Engineer: The target is an acylphosphatase from Bacteroidota: MDRTVKIQITGKVQGVWFRASAKDEALTLGLKGKVWNNPDQSVGAIAQGPVDKISVFIEWCKNGPPLAKVENVLEVDIEENVHFTSFEISRSE

The starting binder is a nanobody: QLQLVESGGGLVQAGGSMRLSCAASRNIDNYYMGWHRQAPGKQRELVAKIGGGITDYADSVKGRFTISRDNTKNTVYLQMNSLKVEDTAVYYCAAEPVSGYDDYWGQGTQVTVSS

Folding the sequences together gives this model.
């Protein structure tokens, strides 16, 4: 059973290679989607795949890579009309 | 494309100091810059970062290492003081764009701290 979720990660989360680490985690989990840096210093992501793998990915986001200081992780289900073929770093949402 | 070239590594006695430099091929104003290191048998780890008006350090190097940048020279520095044998590693300069796709990595420079 698949979900597509939009995730916002707040805290001291840019400049710690969060996007690169999130891509590696998502690919290991077999998830599709994208991750980007927001102008407000948050990190955004869209993750698409099995419900249980999405849950693992969101738990990873709550800690992030070394030197990340994650304050909050918000998730919202979004429409599945977007099809991703991989998980990529992008410029923006 | 951004290219990063590290220099300044080598052999140093414990308690000594060393300064690493990272020359970027173009302007670095819109990048978070950092130094990562990889010791033998260990995972690569971020030890110092600079960008967005903030510097931060891994606990293992706080008070001993200082990261700085000179945007007019497109160069990032890591001043390493009070070096320990456990600081022995390959040190990599890295750039994370504030906006954009690719992270960039240097080839690394070896730092060896002898007792």

Where do they meet?

Analyst: The site centres on the target's loop from Gln14 to Trp17 and the nearby helix residue Arg19, flanked by Asn37, Leu67, Lys69 and the stretch from Ile89 to Arg91. Binder His36, Leu46 and Trp105 in the framework and Ala94 in CDR3 gather around target Trp17. Numbering runs sequentially along each chain, not by an antibody scheme. All structures and effects on binding here are a prediction model's plausible guesses, not measurements.

Engineer: The first candidate combines Asp56→Asn in CDR2 with Asp103→Tyr in CDR3. Asp56 forms a salt bridge with target Lys69, while Asp103 forms one with target Arg19 and rests against Trp17. What happens?

Analyst: Predicted affinity falls, so the starting design remains our template. Asn56 only grazes target Leu67. Tyr103 contacts target Trp17, Ala20 and Ile89 and hydrogen-bonds to Arg19. The extra packing probably cannot repay the lost charge pairs, though neither change is isolated.

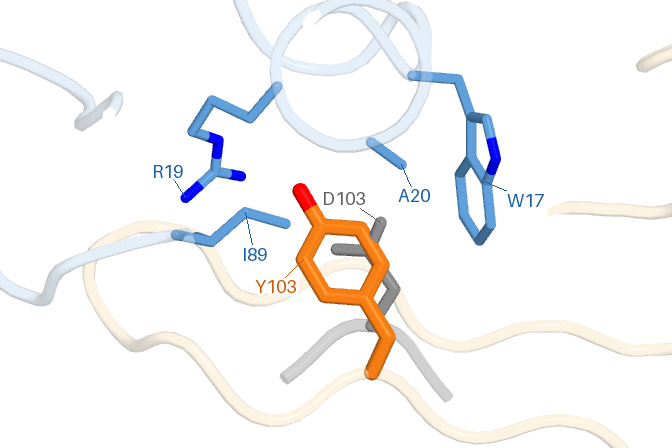
Asp103→Tyr beside target Trp17, Arg19, Ala20 and Ile89, with the old side chain gray, the new one orange and target residues blue. Each close-up shows one of several predicted models, with close polar atoms joined by dashes; the description keeps to bonds found in a majority of the models.

Engineer: What about Glu96→Leu in CDR3? The glutamate hydrogen-bonds to target Asn37 and the backbone of Gly15, Val16 and Trp17, and lies against Gly15 and Trp17.

Analyst: It is predicted to be very damaging. Leucine keeps the packing but makes none of those hydrogen bonds, and binder Asp56 loses its salt bridge. A carboxylate can accept hydrogen bonds from a row of backbone amides, which is likely what this loop favors.

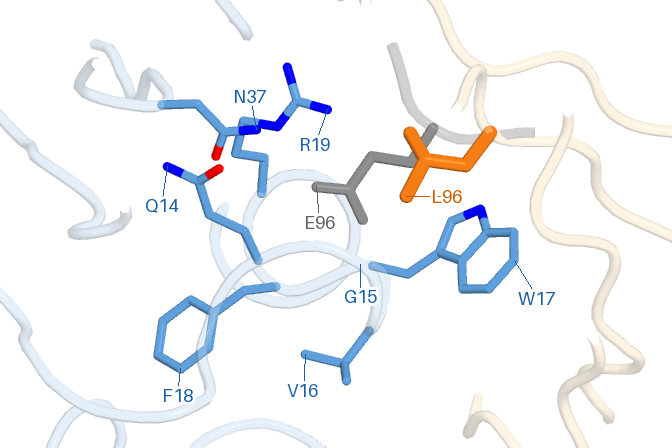
Glu96→Leu beside target Gln14 through Arg19 and Asn37.

Engineer: And Glu96→Val, replacing the same loop-binding glutamate with something shorter?

Analyst: That candidate is far inferior by the score. No reliable binding arrangement emerges, so there are no contacts to read, but valine also lacks the carboxylate.

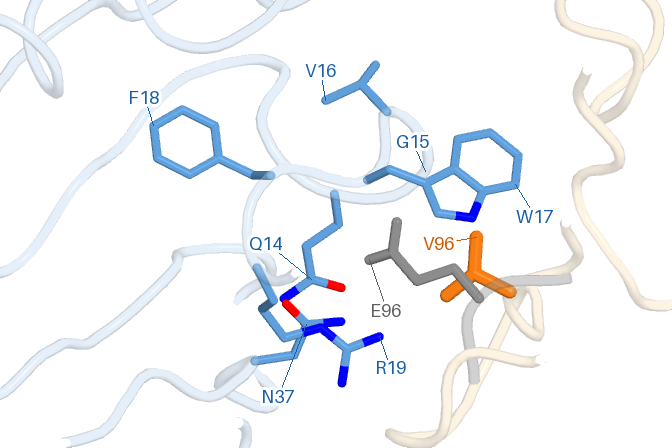
Glu96→Val with target Gly15, Val16, Trp17 and Asn37.

Engineer: Take Ile54→Ser in CDR2 with Tyr101→Trp in CDR3. Ile54 has no consistent target contact, and Tyr101 leans on target Ser90 and Arg91.

Analyst: Predicted affinity rises, and both changes enter the template. Trp101 lies against target Arg91, and its backbone hydrogen-bonds to target Arg19. Ser54 finds no lasting partner. A broad indole ring suits an arginine neighbor, which may explain the gain, but the credit cannot be divided.

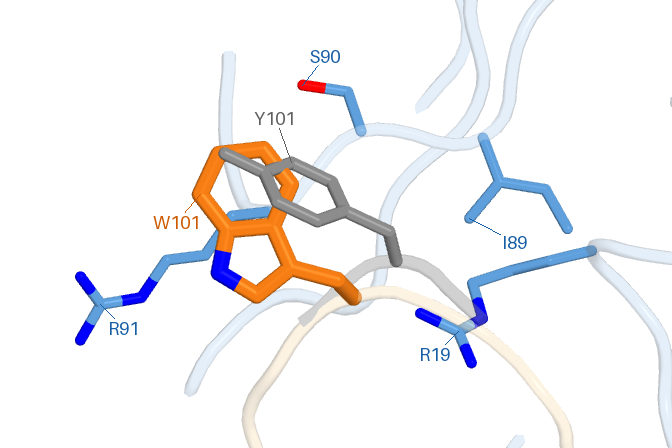
Tyr101→Trp near target Arg19, Ile89, Ser90 and Arg91.

Engineer: How does Asp56→Trp with Glu96→Ile fare? These replace the partner of target Lys69 and the glutamate bonded to the target's loop.

Analyst: Predicted affinity decreases sharply. The binder cannot be placed with confidence. Losing Glu96 could be enough to explain that, so the tryptophan's own effect is unknown.

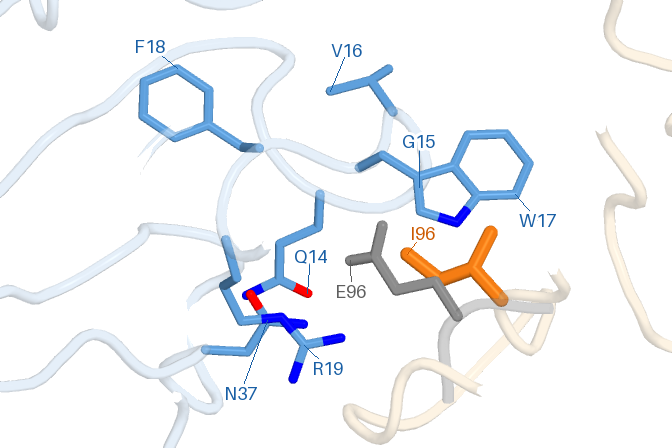
Glu96→Ile beside target Gln14 through Arg19 and Asn37.

Engineer: Next is Lys49→His in CDR2, where the lysine touches target Val16.

Analyst: This is predicted to be helpful, and it joins the template. Histidine keeps the Val16 contact, and the backbone of binder Pro97 gains a hydrogen bond to target Asn37. A compact, mostly neutral ring may sit more comfortably beside valine than a charged lysine does.

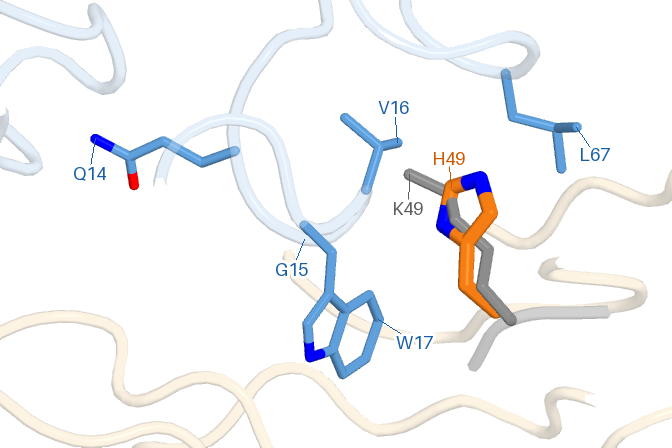
Lys49→His with target Gln14 through Trp17 and Leu67.

Engineer: What does Tyr32→Val do in CDR1? In the template, the tyrosine hydrogen-bonds to target Gln14 and covers Gln14 and Gly15.

Analyst: It is predicted to be very harmful. Val32 contacts target Gly15 and Trp17 but not Gln14. Binder His49 leaves target Val16, and the hydrogen bonds to target Asn37 disappear. Despite new salt bridges elsewhere, this suggests that tyrosine's reach and hydroxyl help seat the binder.

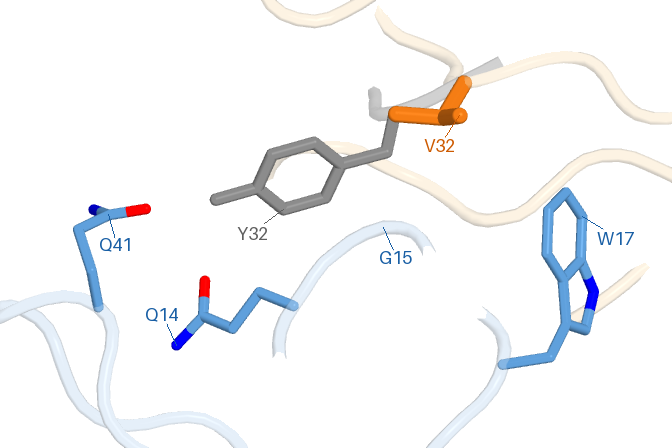
Tyr32→Val near target Gln14, Gly15, Trp17 and Gln41.

Engineer: Suppose Tyr32→Val comes with Tyr57→Ala in CDR2. Tyr32 holds target Gln14 and Gly15, whereas Tyr57 just brushes target Leu67.

Analyst: The pair is far inferior to the template by the score. Val32 again misses target Gln14, and Ala57 stays at the margin. Binder His49 loses target Val16, and binder Asp56 loses target Lys69. The valine probably accounts for most of the drop, given its effect alone.

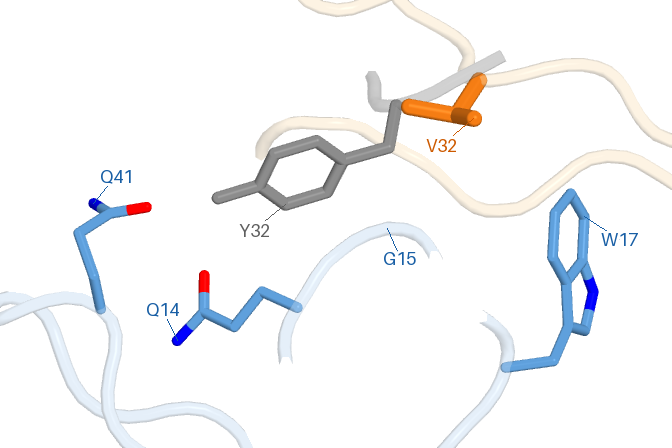
Tyr32→Val in this pairing, with target Gln14, Gly15, Trp17 and Gln41.

Engineer: And Tyr57→Ala with Val98→Leu in CDR3? Both old residues make only glancing contact, Tyr57 with target Leu67 and Val98 with target Gln14 and Asn37.

Analyst: Predicted affinity decreases. Both new side chains remain peripheral, but binder Pro97 loses its backbone hydrogen bond to target Asn37. The larger leucine may nudge CDR3 out of position.

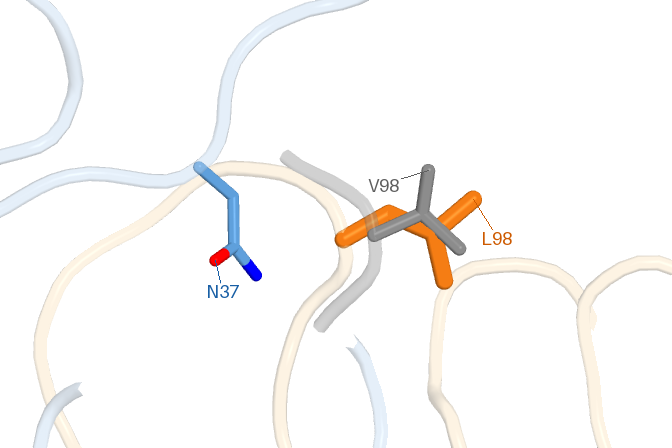
Val98→Leu next to target Asn37.

Engineer: What about Tyr57→Ala alone, at that light contact with target Leu67?

Analyst: It is predicted to be harmless, with no clear gain, so the template keeps tyrosine. Alanine also skims Leu67, and the ring seems dispensable. That points to Val98→Leu as the likely liability in the previous pair.

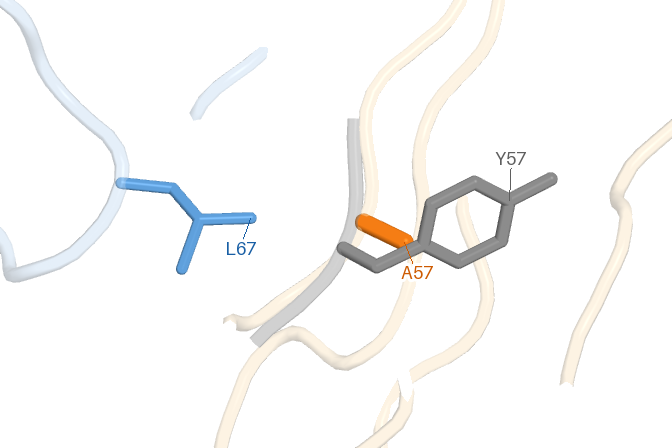
Tyr57→Ala next to target Leu67.

Engineer: Consider His49→Val with Trp101→Gln. His49 touches target Val16, while Trp101 rests on target Ser90 and Arg91 and bonds through its backbone to Arg19.

Analyst: Together they are predicted to be harmful. Val49 contacts target Trp17 instead. Gln101 keeps the tryptophan's partners and adds target Ile89, including a hydrogen bond to its backbone. However, binder Tyr32, Asp56 and Pro97 lose their bonds to target Gln14, Lys69 and Asn37, respectively, which may outweigh the local gain.

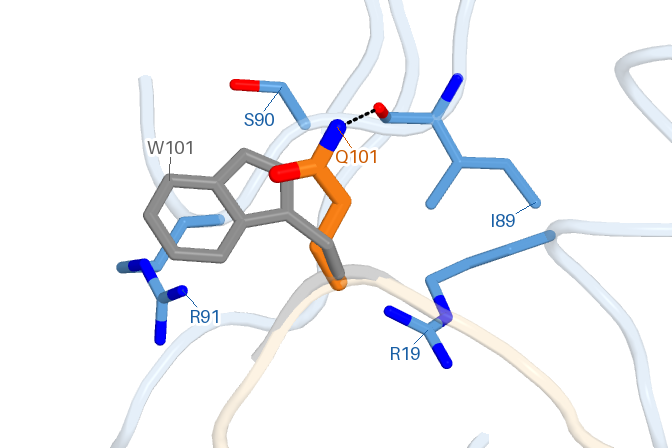
Trp101→Gln among target Arg19, Ile89, Ser90 and Arg91.

Engineer: How about His49→Lys with Asp102→Glu in CDR3? The histidine sits on target Val16, and Asp102 hardly reaches target Arg19.

Analyst: The pair is predicted to be tolerated, about level with the template, which stays. Lys49 touches target Val16 and Leu67, Glu102 has no stable contact, and binder Tyr32 lets go of target Gln14. Since histidine was favored over lysine earlier, Glu102 may be offsetting a loss.

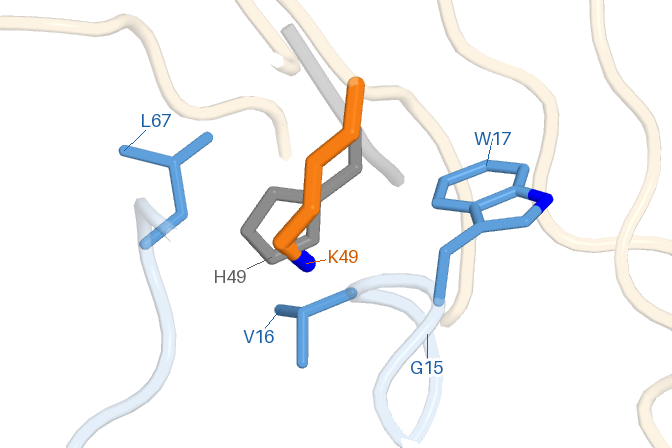
His49→Lys with target Gly15, Val16, Trp17 and Leu67.

Engineer: Now pair Tyr57→Ala with Asp102→Glu. The old residues only skim target Leu67 and Arg19, respectively.

Analyst: This candidate is superior by the score and becomes the template. Neither new side chain engages the target firmly. Elsewhere, binder Glu96 gains packing against target Arg19 and binder Trp101 against target Ile89, while binder Asp103 leaves target Trp17. Ala57 alone was neutral, so Glu102 or the combination presumably acts indirectly; their own contacts don't explain it.

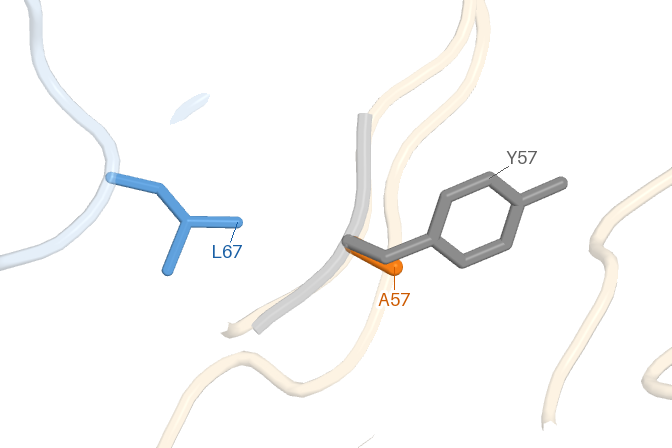
Tyr57→Ala in this pairing, beside target Leu67.

Engineer: What follows from Tyr32→Pro with Gly100→Leu in CDR3? Tyr32 engages target Gln14 and Gly15, and the backbone of Gly100 hydrogen-bonds to target Arg19.

Analyst: Predicted affinity falls steeply, and the model settles on no trustworthy complex. Proline restricts the backbone and removes the aromatic ring, while leucine cannot easily adopt every shape glycine can. Either could distort a binding loop.

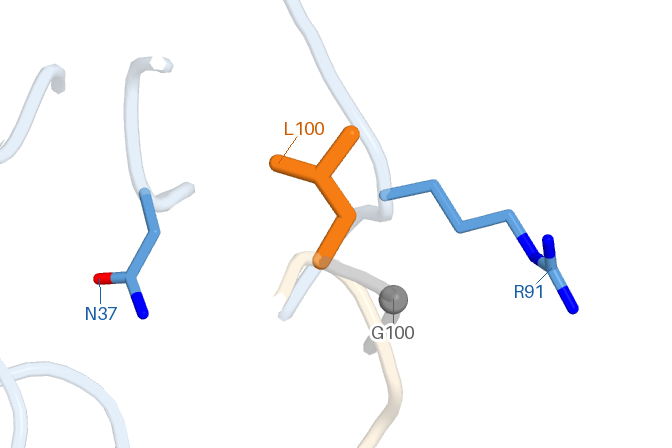
Gly100→Leu near target Asn37 and Arg91.

Engineer: Take His49→Lys with Glu96→Leu. His49 now touches target Val16 and Leu67. Glu96 bonds to target Asn37 and the backbone of Gly15 and Trp17, and forms a salt bridge with Arg19.

Analyst: The combination is predicted to be highly damaging. Leu96 retains only packing against target Gly15 and Trp17. Lys49 hydrogen-bonds to the target's Gly15 backbone, and binder Gln43 reaches target Asp24, Glu25 and Thr28. These additions apparently cannot replace the glutamate's network, or the contacts that binder Tyr32 and Asp56 also lose.

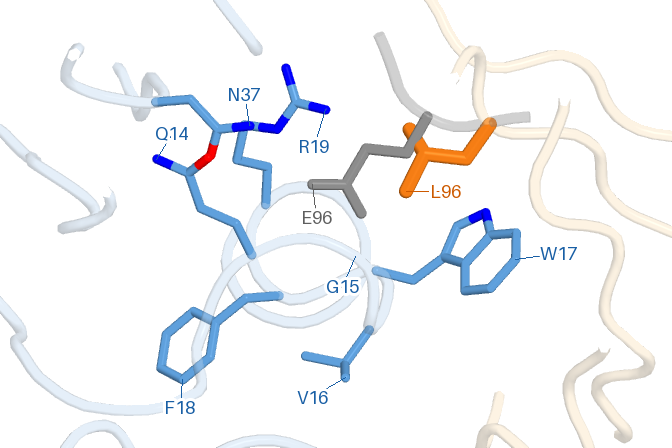
Glu96→Leu in this pairing, with target Gly15, Trp17, Arg19 and Asn37.

Engineer: And Ala58→Leu in CDR2 with Glu96→Ala? Ala58 grazes target Leu67, and Glu96 links the target's loop, Arg19 and Asn37.

Analyst: By the score, it is far inferior. Leu58 does settle against target Leu67, but Ala96 touches only target Trp17. The missing polar bonds are the likeliest cause and would mask any benefit from the leucine.

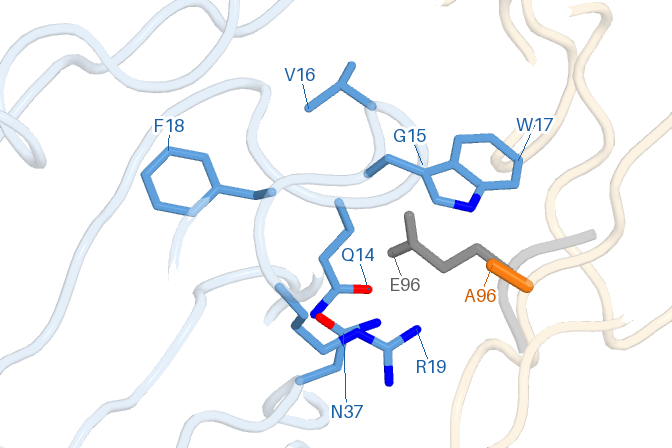
Glu96→Ala beside target Gln14 through Arg19 and Asn37.

Engineer: What about Glu96→Gln with Trp101→Phe? Glu96 has that same network, and Trp101 spans target Ile89, Ser90 and Arg91.

Analyst: Predicted affinity decreases greatly, with no dependable structure to inspect. Glutamine has nearly the shape of glutamate but no charge, so the charge itself may matter. The smaller ring at position 101 could also contribute.

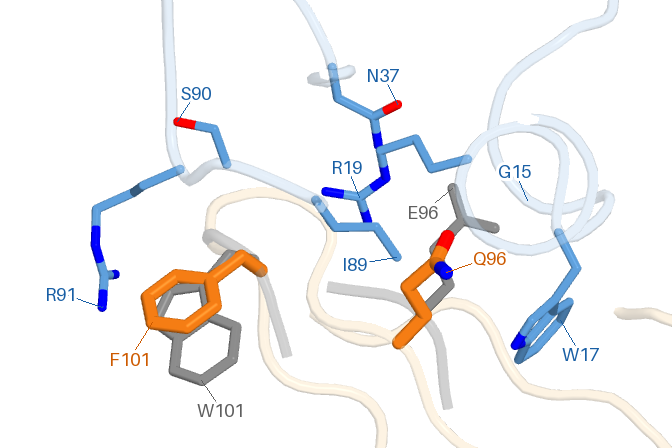
Glu96→Gln and Trp101→Phe with target Gly15, Trp17, Arg19, Asn37 and Ile89 through Arg91.

Engineer: How does Asp56→Ser with Trp101→Phe fare? Asp56 pairs with target Lys69, and Trp101 lies along target Ile89 through Arg91.

Analyst: It is predicted to be very harmful, so the template stands. Ser56 has no persistent target contact, whereas Phe101 touches the same residues as tryptophan. The lost salt bridge is the visible suspect, but phenylalanine also offers less surface, and the two effects are not separated.

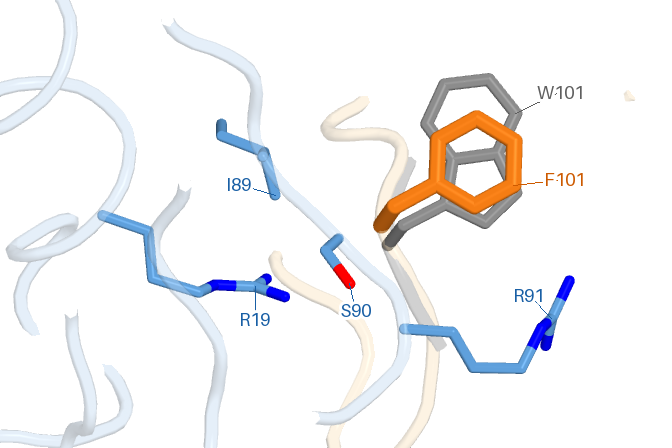
Trp101→Phe near target Arg19, Ile89, Ser90 and Arg91.

Engineer: Which design comes out best overall?

Analyst: The one carrying Lys49→His, Ile54→Ser, Tyr57→Ala, Tyr101→Trp and Asp102→Glu. It is far superior to the start by the score, and its interface is predicted with confidence. Its sequence is: QLQLVESGGGLVQAGGSMRLSCAASRNIDNYYMGWHRQAPGKQRELVAHIGGGSTDAADSVKGRFTISRDNTKNTVYLQMNSLKVEDTAVYYCAAEPVSGWEDYWGQGTQVTVSS

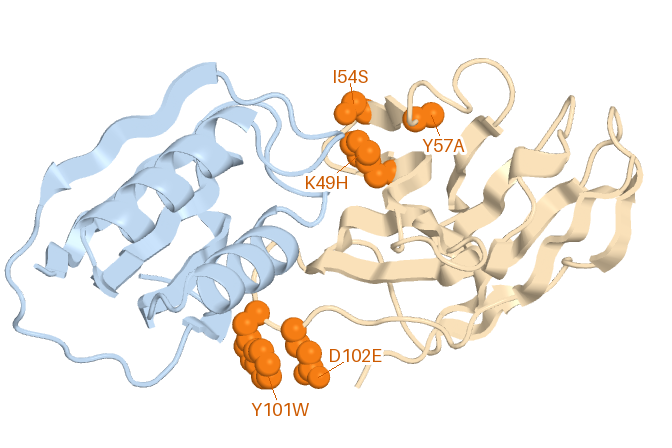
The whole final complex, with the target pale blue, the binder pale orange and side chains that differ from the start as orange spheres.

Engineer: So what does this target want from a binder?

Analyst: Above all, the predictions favor glutamate at binder position 96, where it meets the target's loop backbone, Arg19 and Asn37. They also favor tyrosine at binder position 32, against target Gln14 and Gly15. Single changes support both preferences. Binder His36, Leu46, Ala94 and Trp105 enclose target Trp17, though their individual importance is untested.

Around that core, the predictions favor histidine at binder position 49, beside target Val16 and Leu67. On the weaker evidence of paired changes, they favor a large aromatic ring at 101 along target Ile89 through Arg91, glycine at 100, and aspartates at 56 and 103 facing target Lys69 and Arg19. Binder position 57 can be small, and 54 and 102 accept substitution without steady target contact.

They argue against replacing binder Glu96, shrinking Tyr32 and probably enlarging Val98. They also argue against giving up a charged partner for more hydrophobic packing, since every candidate that makes that trade has lower predicted affinity.